Biochemist: A methionine stands out in this site, with side chains from two binder helices gathered around it. The target is an SCP2 domain-containing protein, and the design is a 91-residue minibinder.

Target sequence: MTINDYFEKLTTKINPSDLEGISTKINFDLKGKEMHLVVKDGTLTANEGLADEAEVSITAKEEDLLSIINGDTNPMMAMMMGKIKISNPAAMMKYAKLLGLM

Starting design: NPPEEDRIATPEEVEIAVEFAIRLGIRSARLLVATEDTTEEEMREYIAAFFDFMFGGPQFNLTPEERRRYKRRVTREVIRAFREAKRRKAQ

Structure prediction before any mutation:
């Protein structure tokens, strides 16, 4: 499974009511692949490239990010090892469950 | 990497970041108990290193006293979860 496959699954399976009232952009710098998610008007879309004014940026290799999402990698250890960087943990708190990171 | 704010976190933002750290620490403690034979001493060392890593950036302009207080709070909550997981594994 690629991160593209995971984001596509999110966009099609997420309950629109879980997106109500959310307006945000989240960048993913996957060290060779760049993507961002936009949540606006009850929809979540996945896009290529980095958005200019993202509320949160996540930097990680695709394989490491997927490993954290599927529960195979200890997220605390991953952060300390530099496998994942999160630009704004307070903002990330709001979206972590939505993204499958918690 | 614009336009992420490169400013000092407000007290409210710090509190939320501390809660995020606690939740992440709890998930990680449960994984360590399930997959490793981690001692409480080792877990405390991991928590301390994790806190210093997460709150070491310039946006967290905490006094030494504030750092100690938050570090103790994170440690307390994660260790509570670690001990609970250890007890359940031992049953």
């Amino acid at each position: 499974m690629t991160i593209n496959d995971y984001f596509e699954k999110l966009t099609t399976k997420i309950n629109p009511s879980d997106l109500e009232g959310i307006s945000t952009k989240i960048n993913f710098d996957l060290k060779g692949k760049e993507m961002h998610l936009v949540v606006k008007d009850g929809t979540l879309t996945a896009n290529e490239g980095l958005a200019d004014e993202a509320e949160v940026s996540i930097t990680a290799k695709e394989e490491d990010l997927l490993s954290i999402i599927n529960g195979d990698t200890n997220p605390m250890m991953a952060m300390m090892m530099g496998k994942i960087k999160i630009s704004n943990p307070a903002a990330m708190m709001k979206y972590a469950k939505l993204l499958g990171l918690m | 990497n614009p336009p992420e704010e490169d400013r000092i976190a407000t007290p409210e933002e710090v509190e939320i970041a501390v809660e995020f750290a606690i939740r992440l620490g709890i998930r990680s403690a449960r994984l360590l108990v399930a997959t490793e034979d981690t001692t409480e001493e080792e877990m405390r060392e991991y928590i301390a290193a994790f806190f210093d890593f997460m709150f070491g950036g310039p946006q967290f302009n905490l006094t030494p006293e504030e750092r100690r207080r938050y570090k103790r709070r994170v440690t307390r909550e994660v260790i509570r979860a670690f001990r609970e997981a250890k007890r359940r594994k031992a049953q």

Structural biologist: That is the target's M76, part of a methionine-rich surface. All structures and binding changes here are computed, not measured. Each trial is compared with the parent sequence, meaning the best design so far.

Biochemist: Binder S28, in helix 1, lies against target M76 and hydrogen-bonds to its backbone and to N74. Does predicted binding survive S28I intact?

Structural biologist: No, it weakens. The variant cannot be placed reliably, so its contacts are unknown. Isoleucine has no hydroxyl for hydrogen bonding, and it probably crowds a close approach to the target backbone.

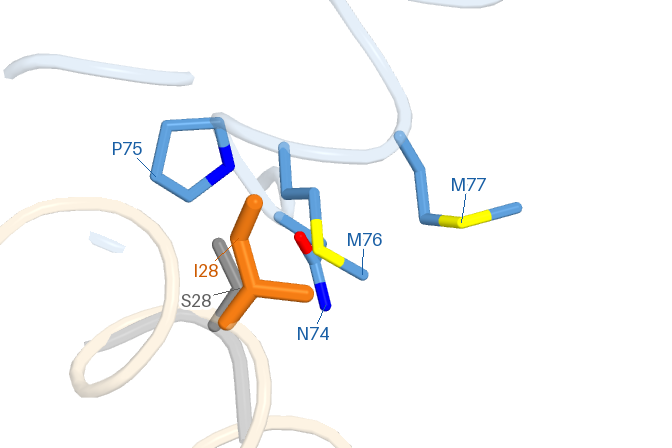
S28I laid onto the earlier design's pose, with the old side chain gray, the new one orange, and target N74, P75, M76 and M77 blue. Throughout, dashed lines are the polar contacts of just the one model drawn; the text follows the consensus of the predictions, so the two can differ.

Biochemist: Binder P3 sits in a loop without lasting target contact. Is P3E predicted to bind better, worse or the same?

Structural biologist: About the same. Glutamate finds no steady partner either, which probably explains it. Binder R27 picks up target M102, without evident benefit, and proline stays.

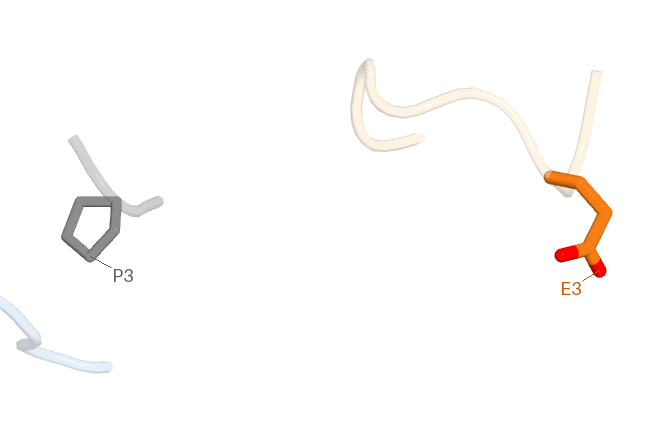
P3E, with the old binder laid onto the new pose and no target residue near enough to draw.

Biochemist: Binder F53, in helix 2, rests on target M79 and M80. How does F53W compare with the parent sequence in modelled affinity?

Structural biologist: It matches closely and is not kept. Tryptophan retains M79 but loses M80, so the larger ring seems tolerated without adding anything useful.

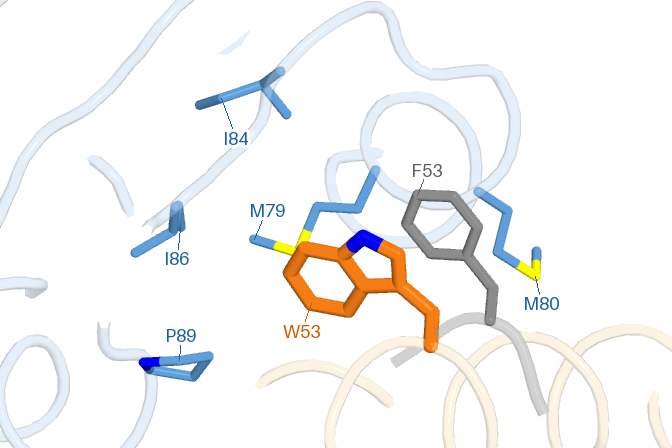
F53W beside target M79, M80, I84, I86 and P89.

Biochemist: Back to binder S28 and its hydrogen bonds with target N74 and M76. Pick the word for S28T's predicted binding: stronger or weaker?

Structural biologist: Weaker, and no trustworthy arrangement emerges. Threonine keeps the hydroxyl, so that group alone is not enough. Both threonine and isoleucine branch at the beta carbon, suggesting that serine's small size matters here.

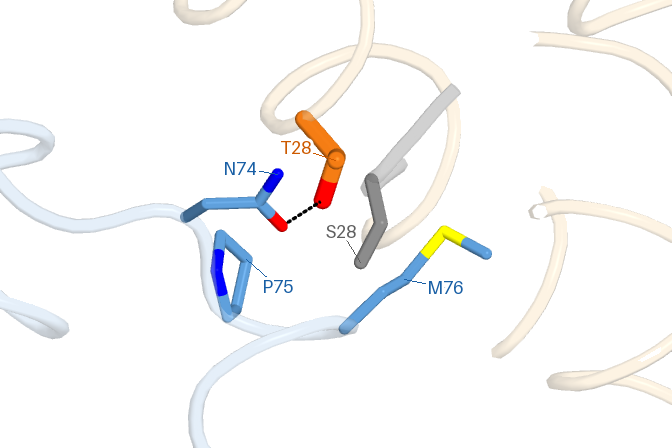
S28T beside target N74, P75 and M76.

Biochemist: Binder F50, in helix 2, presses against target M76 and M80. Does computed binding hold up under F50M?

Structural biologist: No, it weakens, and the binder's placement becomes uncertain. Methionine is hydrophobic too, but a flexible chain may support the target's methionines less well than a flat, rigid ring.

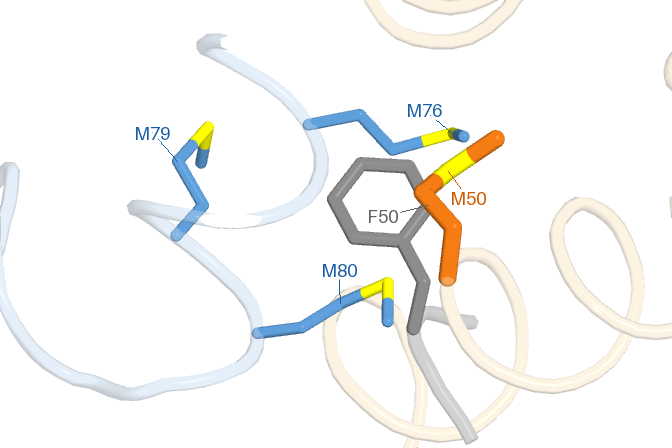
F50M beside target M76, M79 and M80.

Biochemist: Binder I16, in helix 1, touches target A90 and M93. Is I16V better, worse or the same for expected binding?

Structural biologist: Much the same, so isoleucine stays. The shorter valine keeps M93 and gives up A90, a contact that apparently contributes little by itself.

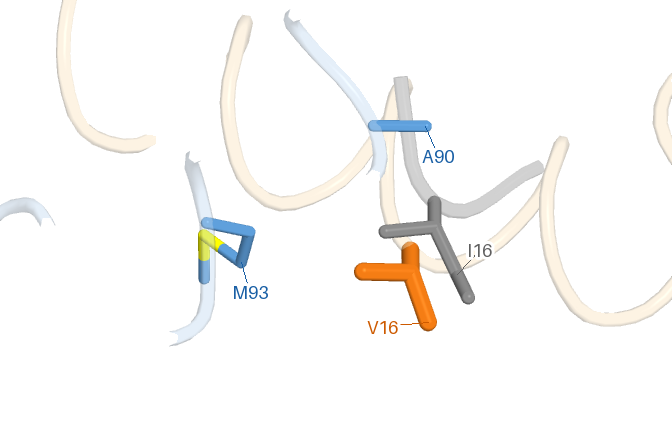
I16V beside target A90 and M93.

Biochemist: Return to binder F50, against target M76 and M80. How does the predicted affinity of F50I compare?

Structural biologist: It falls short of the parent sequence, again with no dependable geometry. Neither flexible nor branched aliphatic bulk replaces phenylalanine, which points to the ring's size or shape.

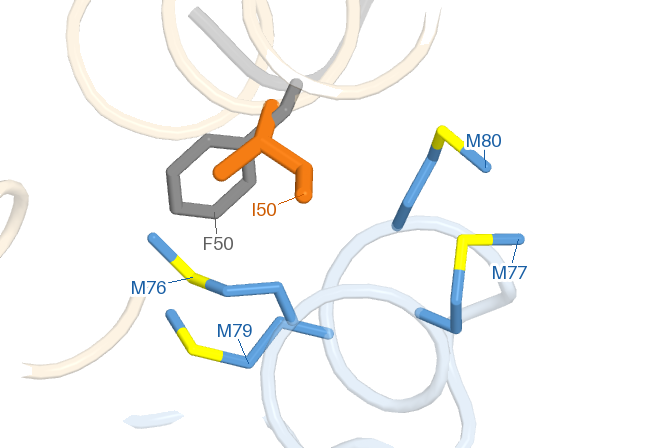
F50I beside target M76, M77, M79 and M80.

Biochemist: Binder Y46, in helix 2, leans on target M76. Is modelled binding stronger or weaker with Y46E?

Structural biologist: Far stronger, and Y46E enters the parent sequence. Glutamate keeps M76, adds M77 and hydrogen-bonds to target N74. It probably suits this boundary because its methylenes can lie against methionines while its carboxylate meets an amide. Nearby, binder R27 gains a hydrogen bond to the backbone of target I69. Binder S28 gains contact with target P75, though its own backbone no longer bonds to N74.

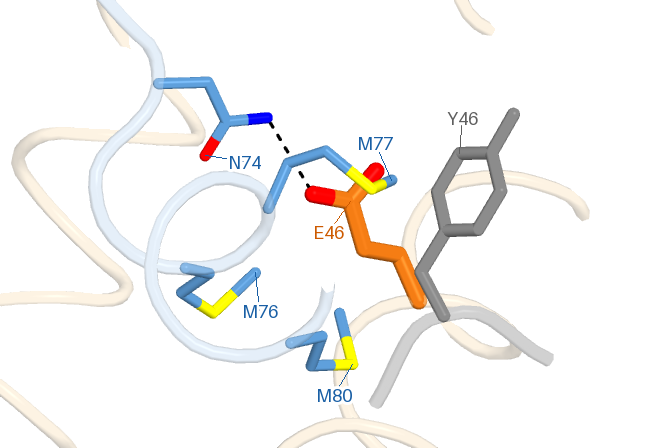
Y46E beside target N74, M76, M77 and M80.

Biochemist: Binder L31, in helix 1, covers target T73 and N74. Does predicted binding come through L31D intact?

Structural biologist: No, it weakens. Aspartate hydrogen-bonds to N74, and binder L24 reaches target M102, but the leucine's packing goes. Binder R27 also loses its bonds to the target backbone at I68, I69 and G100. The new hydrogen bond seems poor compensation for those losses.

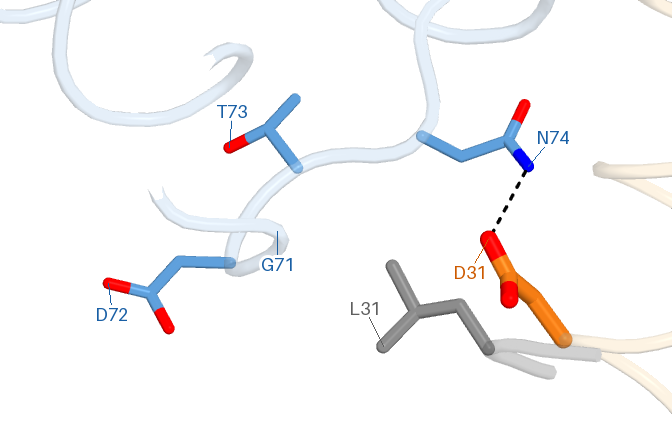
L31D beside target G71, D72, T73 and N74.

Biochemist: In the current parent sequence, binder loop residue E4 hydrogen-bonds to target N88. Is E4K expected to bind better, worse or the same?

Structural biologist: About the same. Lysine makes no persistent target contact, so the bond to N88 looks dispensable, even with the charge reversed.

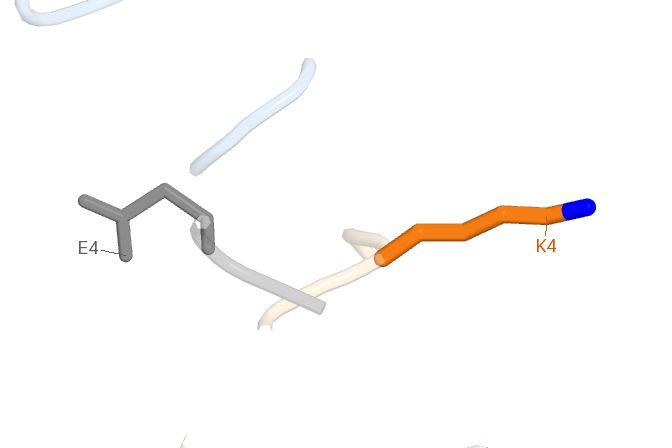
E4K, with the old binder laid onto the new pose and no target residue within drawing range.

Biochemist: E4A replaces that same partner of target N88. How does its computed affinity compare?

Structural biologist: It closely matches the parent sequence. Alanine only grazes N88. Both substitutions suggest that this loop position contributes little, and glutamate stays.

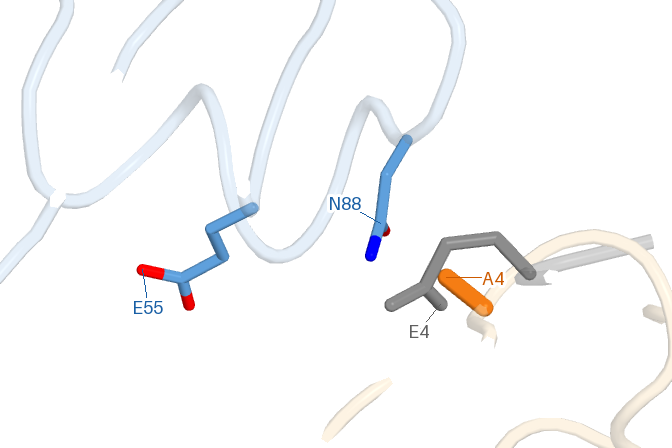
E4A beside target E55 and N88.

Biochemist: Binder R23, in helix 1, lies along target M93 and M102. Which word fits R23F's predicted binding: stronger or weaker?

Structural biologist: Stronger, and R23F is carried forward. Phenylalanine keeps both methionines and adds target L101. Arginine was serving as a packing residue, and an uncharged ring probably suits that greasy patch better. The gain comes despite binder F20 losing target M102, and binder R27 losing target P75 and its bond to the G100 backbone.

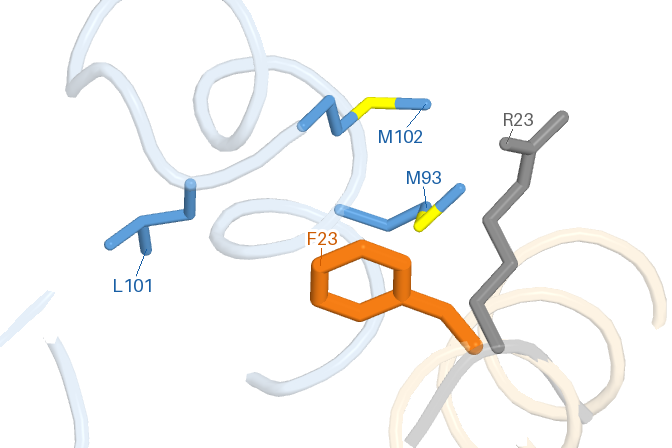
R23F beside target M93, L101 and M102.

Biochemist: Next door, binder L24 sits against target P75. Does modelled binding survive L24F intact?

Structural biologist: No, it weakens. Phenylalanine keeps P75 and also reaches target M79 and I86, so the contacts do not explain the decline. The ring may be too bulky to settle comfortably.

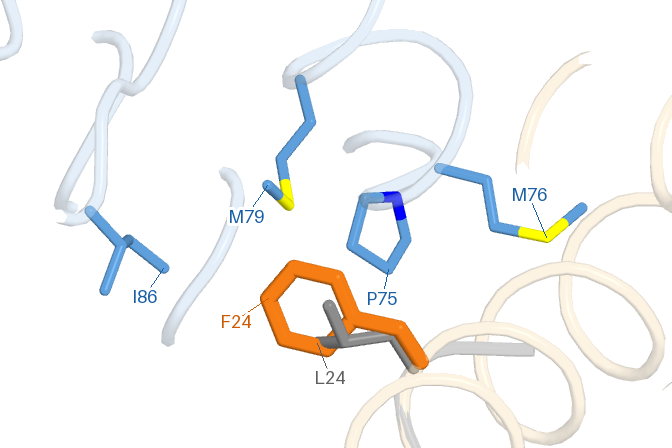
L24F beside target P75, M76, M79 and I86.

Biochemist: Binder I16 still touches target A90 and M93. Is I16L better, worse or the same for predicted binding?

Structural biologist: Better, so I16L joins the parent sequence. Leucine keeps both contacts and extends to target K94. Binder E19 now meets target M93, while binder F23 lets it go. Since valine made little difference earlier, moving the branch farther from the backbone may be what improves the fit. Leucine also generally favors helices.

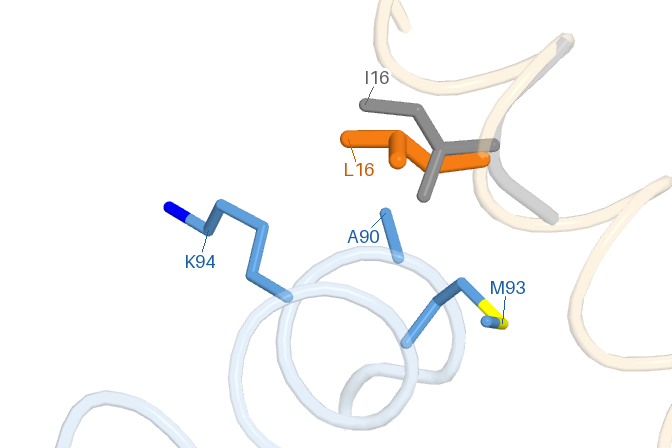
I16L beside target A90, M93 and K94.

Biochemist: Take that binder E19, in helix 1 against target M93. How does E19V compare in expected affinity?

Structural biologist: It falls short of the parent sequence. Valine still touches M93, so the contacts offer no explanation. Its lower helix propensity is one possibility.

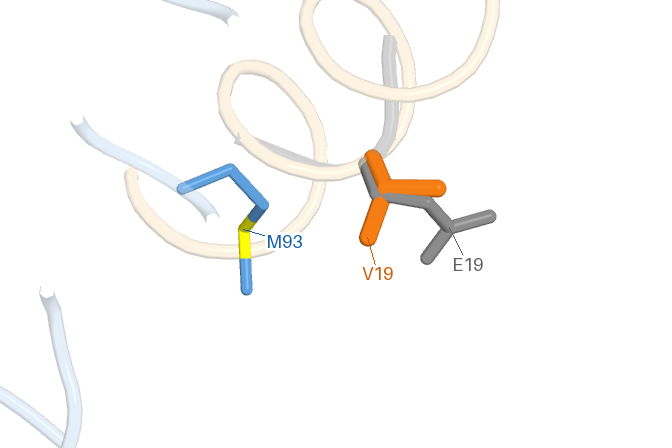
E19V beside target M93.

Biochemist: Binder A17, also in helix 1, just brushes target P89 and A90. Stronger or weaker in the prediction for A17L?

Structural biologist: Far weaker. Leucine settles against P89, but binder E13 loses target A90, binder L16 loses target M93, and binder R27 loses its bond to the target's I69 backbone. The added bulk probably acts as a wedge, disturbing contacts along the helix.

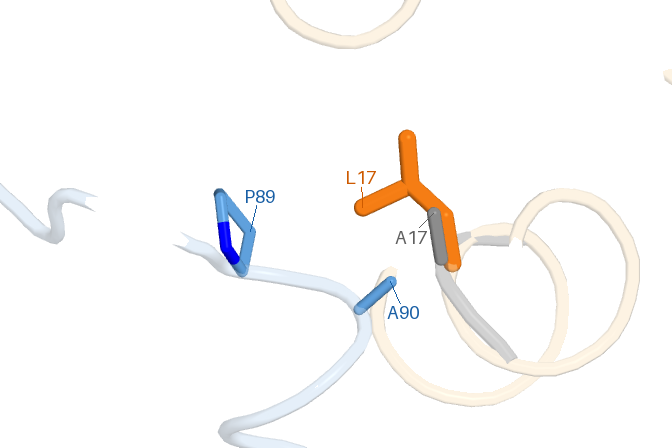
A17L beside target P89 and A90.

Biochemist: Binder F20, in helix 1, nestles among target I86, P89, M92 and M93. Does predicted binding withstand F20V?

Structural biologist: No, it weakens greatly, and the variant has no reliably defined position on the target. Valine is probably too short to fill the hydrophobic space that the ring occupies.

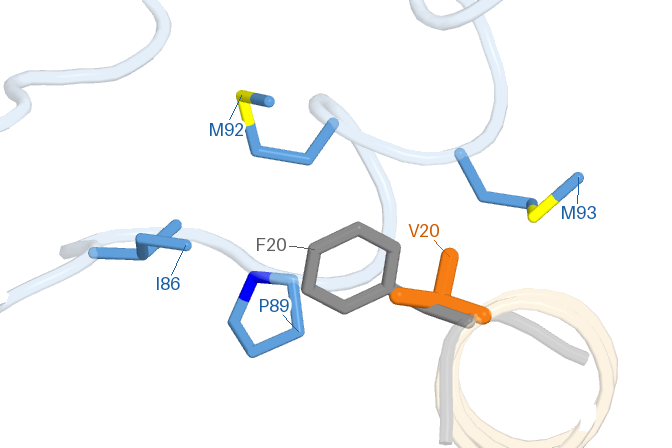
F20V laid onto the earlier design's pose, beside target I86, P89, M92 and M93.

Biochemist: Which design ranks best overall?

Structural biologist: The one carrying Y46E, R23F and I16L. Its predicted binding is far better than the starting design's, and its interface is modelled with confidence.

Final sequence: NPPEEDRIATPEEVELAVEFAIFLGIRSARLLVATEDTTEEEMREEIAAFFDFMFGGPQFNLTPEERRRYKRRVTREVIRAFREAKRRKAQ

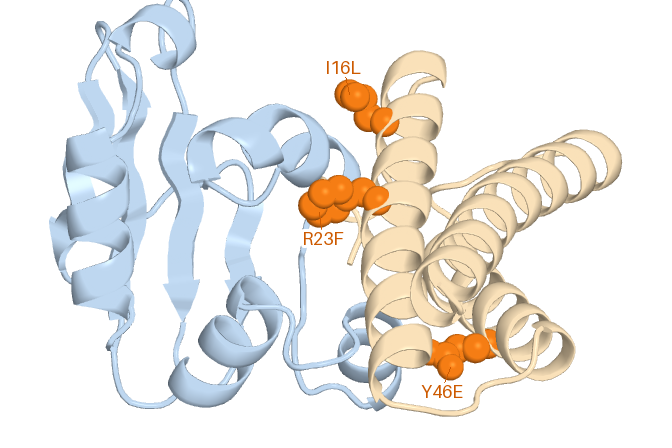
The whole final complex, with the target pale blue, the binder pale orange, and the side chains from I16L, R23F and Y46E as orange spheres.

Biochemist: What does this target want from a binder?

Structural biologist: The predictions favor well-fitted hydrophobic side chains over its methionine-rich face. That means phenylalanine at binder position 20 for target I86, P89, M92 and M93, at 23 for L101 and M102, and at 50 for M76, M79 and M80. Binder position 53 accepts either phenylalanine or tryptophan. Leucine is favored at binder position 16 beside target A90, M93 and K94, at 24 against P75, and at 31 over T73 and N74.

They also favor polar anchors beside that face. Binder E46 and S28 hydrogen-bond to target N74, with the serine also holding the M76 backbone, while binder R27 bonds to the target backbone at I68, I69 and L101.

On the binder, they disfavor beta-branched residues at 28, extra bulk at 17 or 24, aliphatic replacements for the rings at 20 and 50, aspartate at 31 and valine at 19. The substitutions tried at loop positions 3 and 4 change little, so the predicted gains lie in matching size and chemistry along the two contacting helices.